# Reading the interface between a minibinder and a DUF3253 protein

The surface this binder covers is built from helices, neighbouring loops and a little strand, and it mixes nonpolar side chains with charged ones, especially arginine. It belongs to a DUF3253 domain-containing protein from Alphaproteobacteria.

The target sequence, which may be one domain of that protein: MTNAEALEAEILRQTTERGSDKSICPSEVARALAADEETWRRLMGPIRAAAIRLARAGQVEILRKGKPVDPTAEIRGVIRLRKSAT

The starting design, an 80-residue helical minibinder: SEEEEEKRIQLLGMLGWIMHKMEDAEKTLDKEAMISLVKSAAEYLKELRKLGDEDSVEEVTEFIAKVTGKFVIRYKKKNQ

Predicted starting complex, target first:
């Protein structure tokens, strides 16, 4: 079972590798951690929650249509993740 | 409900992955991949609409129209 700390670490690894001028989709994190589709589908909720925690801590940005959104507000729709430019 | 919200997030994740792959297919002009991706997206969009997330359906549909439009234009130019 993948725990919240492992999800946050993979998000940080992938966003760091991609660089602060590009983004990843949350499913890229799921596919790196899961061998089959059923497993990575189940990870989507936990990954979204981990991404929100990281964004509230200032470590990543959650993007909607290419623009950062407030991670303390309700987040709807398809999102992407990007390393904070700080 | 909590179950419906989890399903909605899973559908959005699947669609996000498909959209990512559509960008790759457009860049490589991979026609068979693009056709398959559009068909898969349509199935997930039906489920998303049943859950009442019309805003997300509209967003994804607009994206698909843009990426497939770019694909057709580039594909025709390359094959002239």

The binder's first helix lies across the target, from Met44 and Arg48 past Trp40 to Glu28. Its second helix reaches target Arg41, and its third meets the loop residues Arg64 and Lys65. Each trial mutates the best design so far, called the template. All structures and binding effects here are computed rather than measured, so they may be mistaken.

## The first helix and the target's loops

Trial 1 makes the mutation I9V, and in silico the variant's affinity is on par with the template's. Binder Ile9, on the first helix, rests against target Met44 and Arg48, and valine keeps those partners. The extra carbon of isoleucine therefore seems dispensable. A tie leaves the template unchanged.

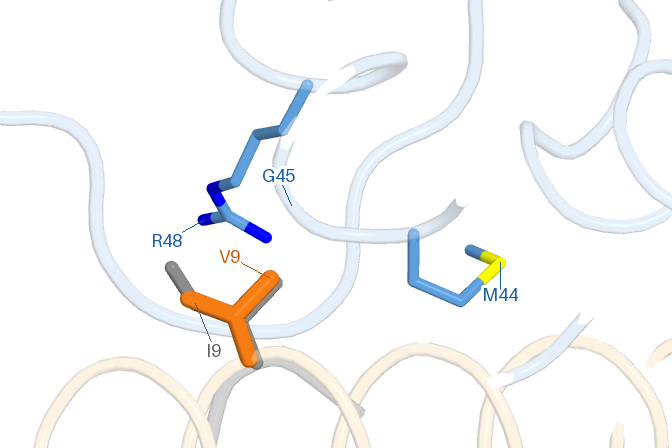
I9V beside target Met44, Gly45 and Arg48, with the old side chain in gray, the new one in orange and target residues in blue. Only one of the repeated predictions is pictured each time, with dashes for its possible hydrogen bonds; a bond that most other predictions lack is treated as absent in the text.

Trial 2 is L12H/E59M: predicted binding deteriorates versus the template. Binder Leu12 lies against target Gly77; histidine stays there, hydrogen-bonds to its backbone and also reaches Val78. On the third helix, Met59 retains Glu59's contact with target Lys65 and adds Val78, but gives up the salt bridge to Arg64. That loss could explain the decline, as could the cost of partly burying a polar histidine.

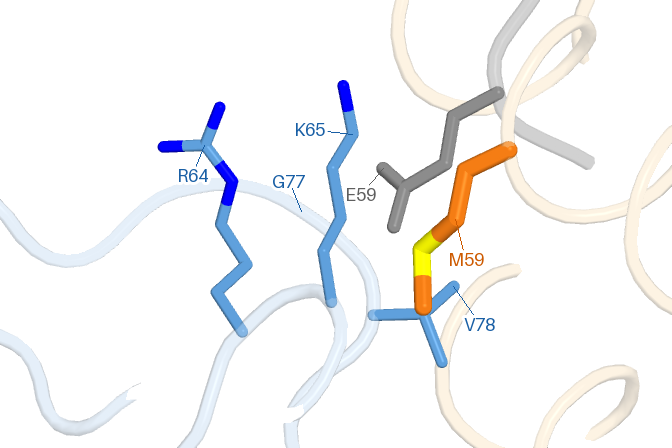
E59M with target Arg64, Lys65, Gly77 and Val78.

Introducing W17I/N79L in trial 3 sharply lowers predicted affinity. The broad ring of binder Trp17 covers target Ser27, Glu28, Arg31 and Trp40, whereas isoleucine reaches only Ser27. A new salt bridge from binder Asp55 to target Arg76 does not compensate. Position 79, on the third helix, has no lasting target contact before or after, so losing the ring is the likelier cause, though it is not tested alone.

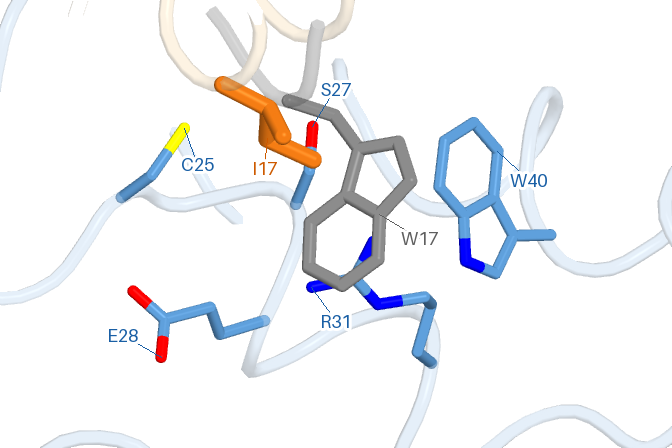
W17I with target Cys25, Ser27, Glu28, Arg31 and Trp40.

In trial 4, the R8E variant's computed affinity matches the template's. Binder Arg8 only grazes target Gly77, and glutamate makes no persistent contact. Even a charge reversal near this arginine-rich surface has little effect, probably because the position is peripheral.

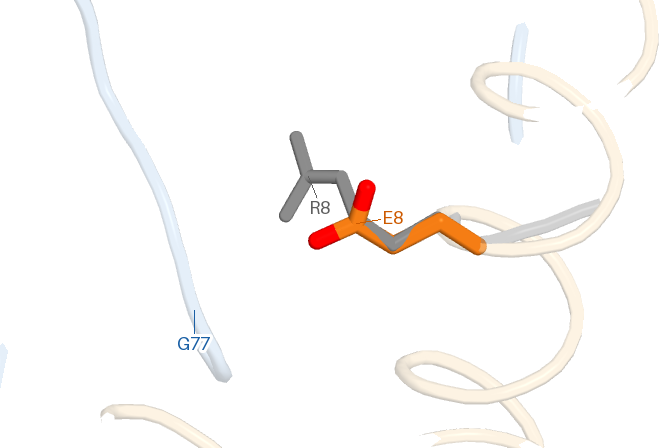
R8E near target Gly77.

Trial 5 is I9V/H20D: modelled binding holds steady. Binder Val9 again meets target Met44 and Arg48. Farther along the helix, His20 lies against target Glu28; aspartate forms a salt bridge with Arg80 on the target's strand, but also brings its negative charge close to Glu28. Binder Gly13 loses its backbone hydrogen bond to target Ser27, and Trp17 loses touch with Glu28. The gains and costs plausibly cancel.

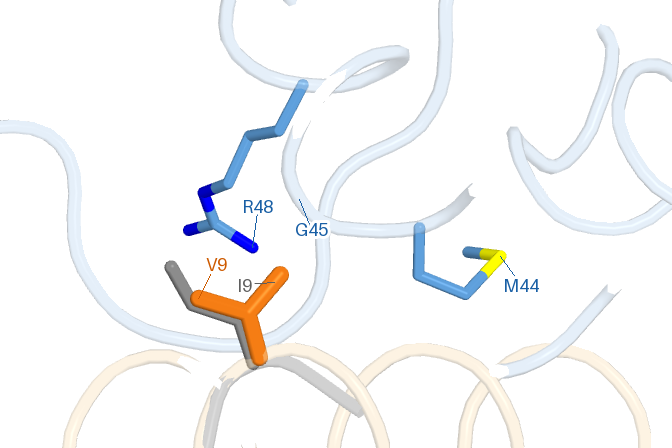
I9V with target Met44, Gly45 and Arg48.

Introducing M19H in trial 6 lowers the expected affinity. Binder Met19, on the first helix, sits against Val78 in a target loop, and histidine does not maintain that contact. Binder Phe63 now meets Val78, without rescuing the variant. A flexible, nonpolar methionine appears to suit the valine better than a polar ring does.

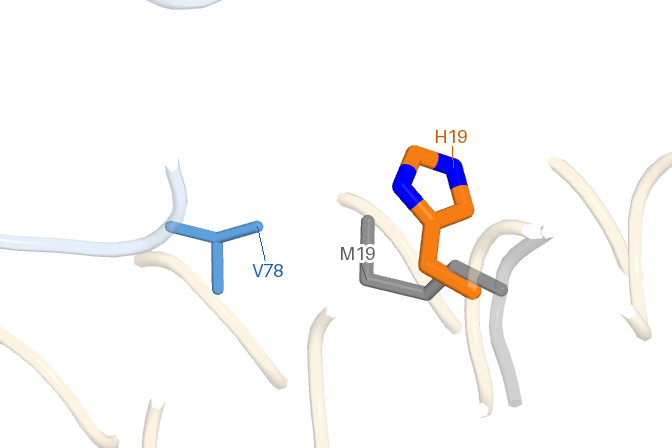
M19H beside target Val78.

In trial 7, the L12F/E59R variant's predicted affinity is about level with the template's. The binder, however, sits differently. Where Leu12 meets target Gly77, Phe12 lies against Glu37, Trp40 and Arg41, with a backbone hydrogen bond to Arg41. Binder Arg59 loses glutamate's contacts with target Arg64 and Lys65, as like charges might. Because this tie comes from another arrangement, it says little about how either mutation fits the original one.

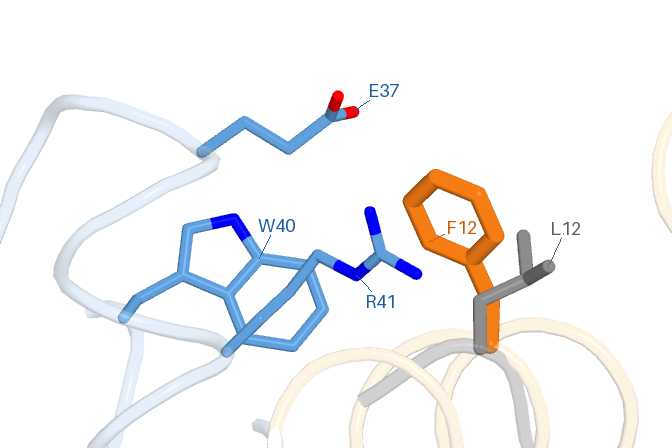
L12F with target Glu37, Trp40 and Arg41, the old binder laid onto the new pose.

## Along the face of the first helix

Trial 8 is G13Y: predicted binding deteriorates severely. Binder Gly13 comes close enough to target Ser27 for a backbone hydrogen bond. With tyrosine, the binder cannot be placed reliably, so there are no new contacts to interpret. A reasonable inference is that a large ring does not fit where glycine allows such a close approach.

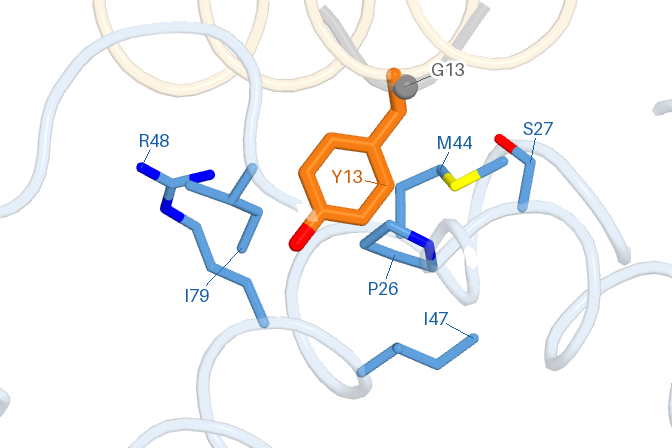
G13Y with target Pro26, Ser27, Met44, Ile47, Arg48 and Ile79.

Introducing I9R/M19V in trial 9 greatly lowers computed affinity. In the template, binder Ile9 meets target Met44 and Arg48, and Met19 meets Val78; the variant has no dependable bound arrangement. Arginine may be repelled by Arg48, and valine may be too short to reach Val78. Either or both could be responsible.

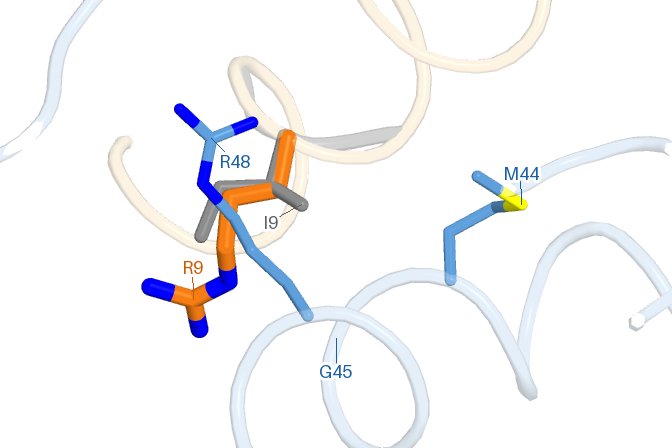
I9R with target Met44, Gly45 and Arg48, the variant laid onto the earlier design's pose.

In trial 10, the H20Q/L45I variant's modelled affinity is comparable to the template's. Binder Gln20 replaces histidine's packing against target Glu28 with hydrogen bonds to Glu28 and Arg80, since an amide can both donate and accept. Such bonds may do little more than replace those made with water. Position 45, on the binder's second helix, has no regular target contact with either side chain.

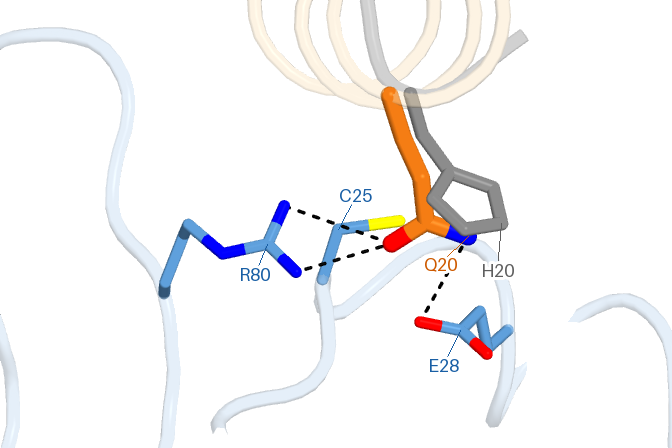
H20Q with target Cys25, Glu28 and Arg80.

Trial 11 is H20L: predicted binding improves, and this variant becomes the template. Binder Leu20 rests against target Glu28, as histidine does. Elsewhere, binder Glu23 gains a salt bridge to target Arg80, while Trp17 loses its contact with Glu28. Leucine may fit the carbon portion of Glu28 while being easier to bury than histidine, aspartate or glutamine, leaving Glu23 to pair with the nearby positive charge.

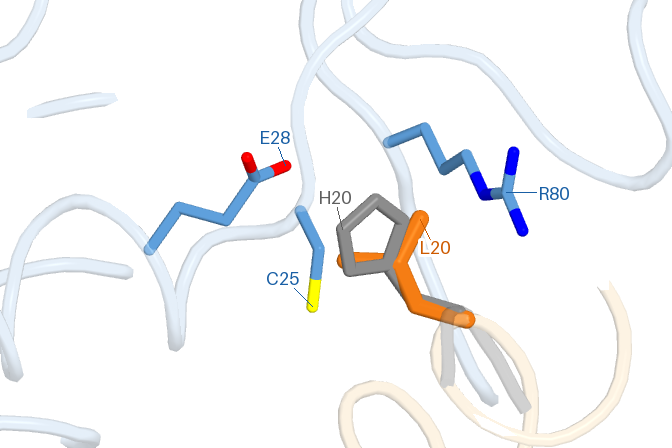
H20L with target Cys25, Glu28 and Arg80.

Introducing M14L in trial 12 keeps predicted affinity about the same. In the Leu20 template, binder Met14 touches target Glu37, Trp40 and Arg41. Leucine retains Trp40 and Arg41 but not Glu37, and binder Trp17 slips away from Trp40. A similarly sized nonpolar residue seems an adequate substitute, but without a gain, Met14 stays.

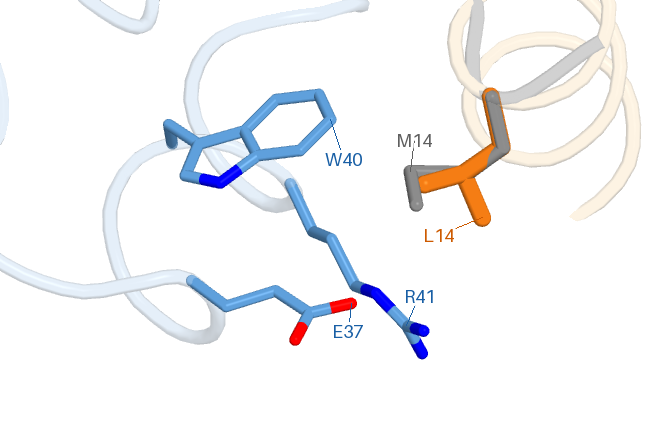
M14L with target Glu37, Trp40 and Arg41.

In trial 13, the L12S/G13F variant's computed affinity falls far below the template's. Binder Ser12 keeps leucine's contact with target Gly77. Phe13 preserves the backbone hydrogen bond to target Ser27 and presses against Pro26, Ser27, Ala30, Trp40 and Met44.

Around it, the interface rearranges. Target Met44 trades binder Ile9 for Gln10 and Met14, Gln10 leaves target Arg41, and the bridge from binder Glu23 to Arg80 breaks. Binder Glu5 also approaches the like charge of target Glu74. Together with G13Y, this suggests that bulk at position 13 displaces the helix, although Ser12 may contribute. A residue can gain contacts while the design as a whole suffers.

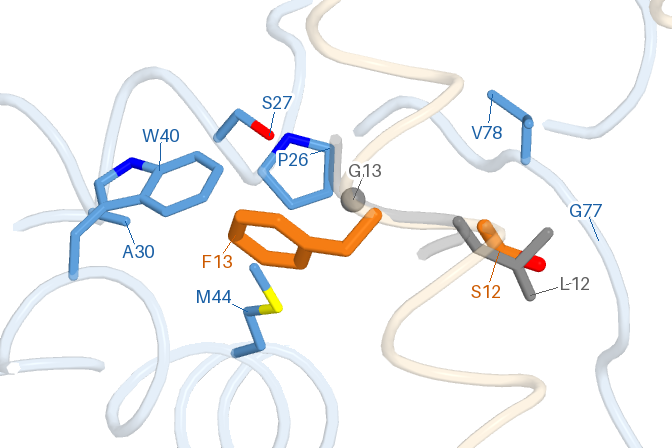
L12S/G13F with target Pro26, Ser27, Ala30, Trp40, Met44, Gly77 and Val78.

Trial 14 is G16A: modelled binding deteriorates steeply. Binder Gly16 lightly brushes target Cys25 and Val78, and so does alanine, but the salt bridge from binder Glu23 to target Arg80 disappears. These contacts do not fully explain so large a drop. Perhaps even a methyl group prevents the helix from settling against the loops.

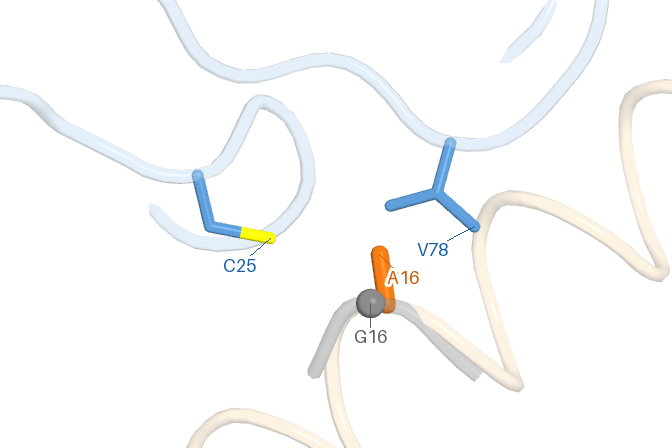
G16A with target Cys25 and Val78.

Introducing G16K in trial 15 also lowers predicted affinity drastically. A long, charged side chain replaces the glycine facing target Cys25 and Val78, and no trustworthy placement of the binder emerges. Since small, neutral alanine fares badly too, lack of room is a more economical explanation than charge.

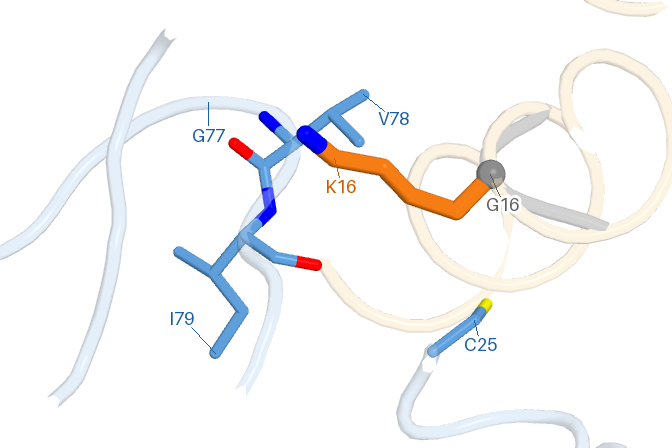
G16K with target Cys25, Gly77, Val78 and Ile79, the variant laid onto the earlier design's pose.

## The third helix and the loop at Arg64

In trial 16, the E59Q/V72I variant's affinity improves greatly in silico, and both mutations join Leu20 in the template. Binder Glu59 has a salt bridge to target Arg64 and leans on Lys65. Gln59 instead hydrogen-bonds to Arg64 and to the backbone of Val78, while nestling against Arg64, Lys65 and Val78. Nearby, binder Asp55 gains a salt bridge and a backbone hydrogen bond to Arg64, and binder Glu62 pairs with Lys65.

A neutral amide may tuck between the loops more easily than a carboxylate, with the neighbouring acids supplying the charge. The methionine and arginine tried earlier lack that amide, and neither engages Arg64. Position 72, also on the third helix, makes no sustained target contact as valine or isoleucine, but it could affect how the helix sits, so the credit belongs to the pair.

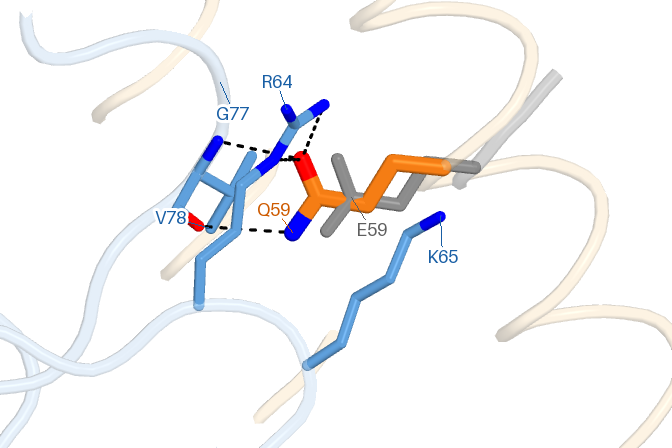
E59Q with target Arg64, Lys65, Gly77 and Val78.

Trial 17 is S56Q: predicted binding deteriorates heavily versus the new template. Binder Ser56 just skims target Arg64 and Gly77, and the glutamine variant finds no convincing position on the target. The longer side chain probably crowds the loops. As at position 16, a light contact may mark a tight space.

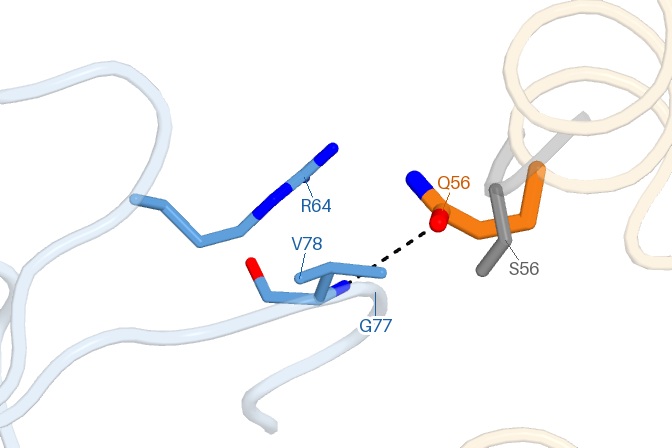
S56Q with target Arg64, Gly77 and Val78.

## The interface as a whole

The best design carries H20L/E59Q/V72I. Its predicted binding is far better than the starting design's, and its interface is modelled with confidence.

Its sequence: SEEEEEKRIQLLGMLGWIMLKMEDAEKTLDKEAMISLVKSAAEYLKELRKLGDEDSVEQVTEFIAKVTGKFIIRYKKKNQ

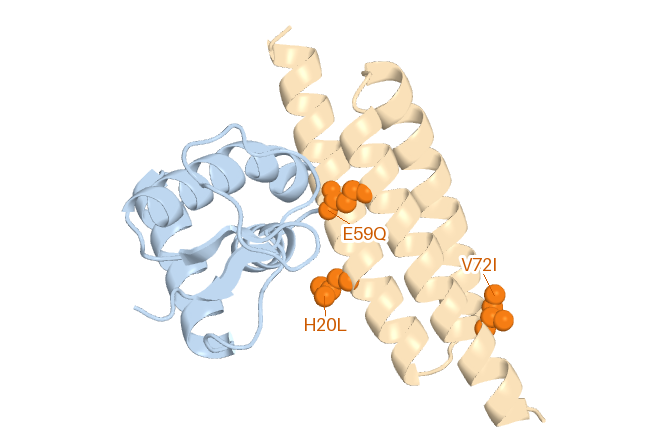
The final complex, with the target in pale blue, the binder in pale orange and side chains that differ from the start as orange spheres.

The predictions favor a first helix with a largely nonpolar face. Binder Trp17 spreads over target Ser27, Arg31 and Trp40, Leu12 and Met19 cover the loop at Gly77 and Val78, and Gln10 meets Arg41. Position 9 accepts isoleucine or valine, and position 14 methionine or leucine. At position 20, leucine is preferred against target Glu28 over the polar residues tried, with binder Glu23 pairing with Arg80.

On the third helix, they favor neutral Gln59, tested together with Ile72, flanked by acidic Asp55 and Glu62 facing target Arg64 and Lys65.

They argue against histidine at binder position 19 and, less directly, against shrinking Trp17 or placing arginine at position 9. Above all, they favor keeping Gly13, Gly16 and Ser56 small, where the target appears to leave little room for added bulk.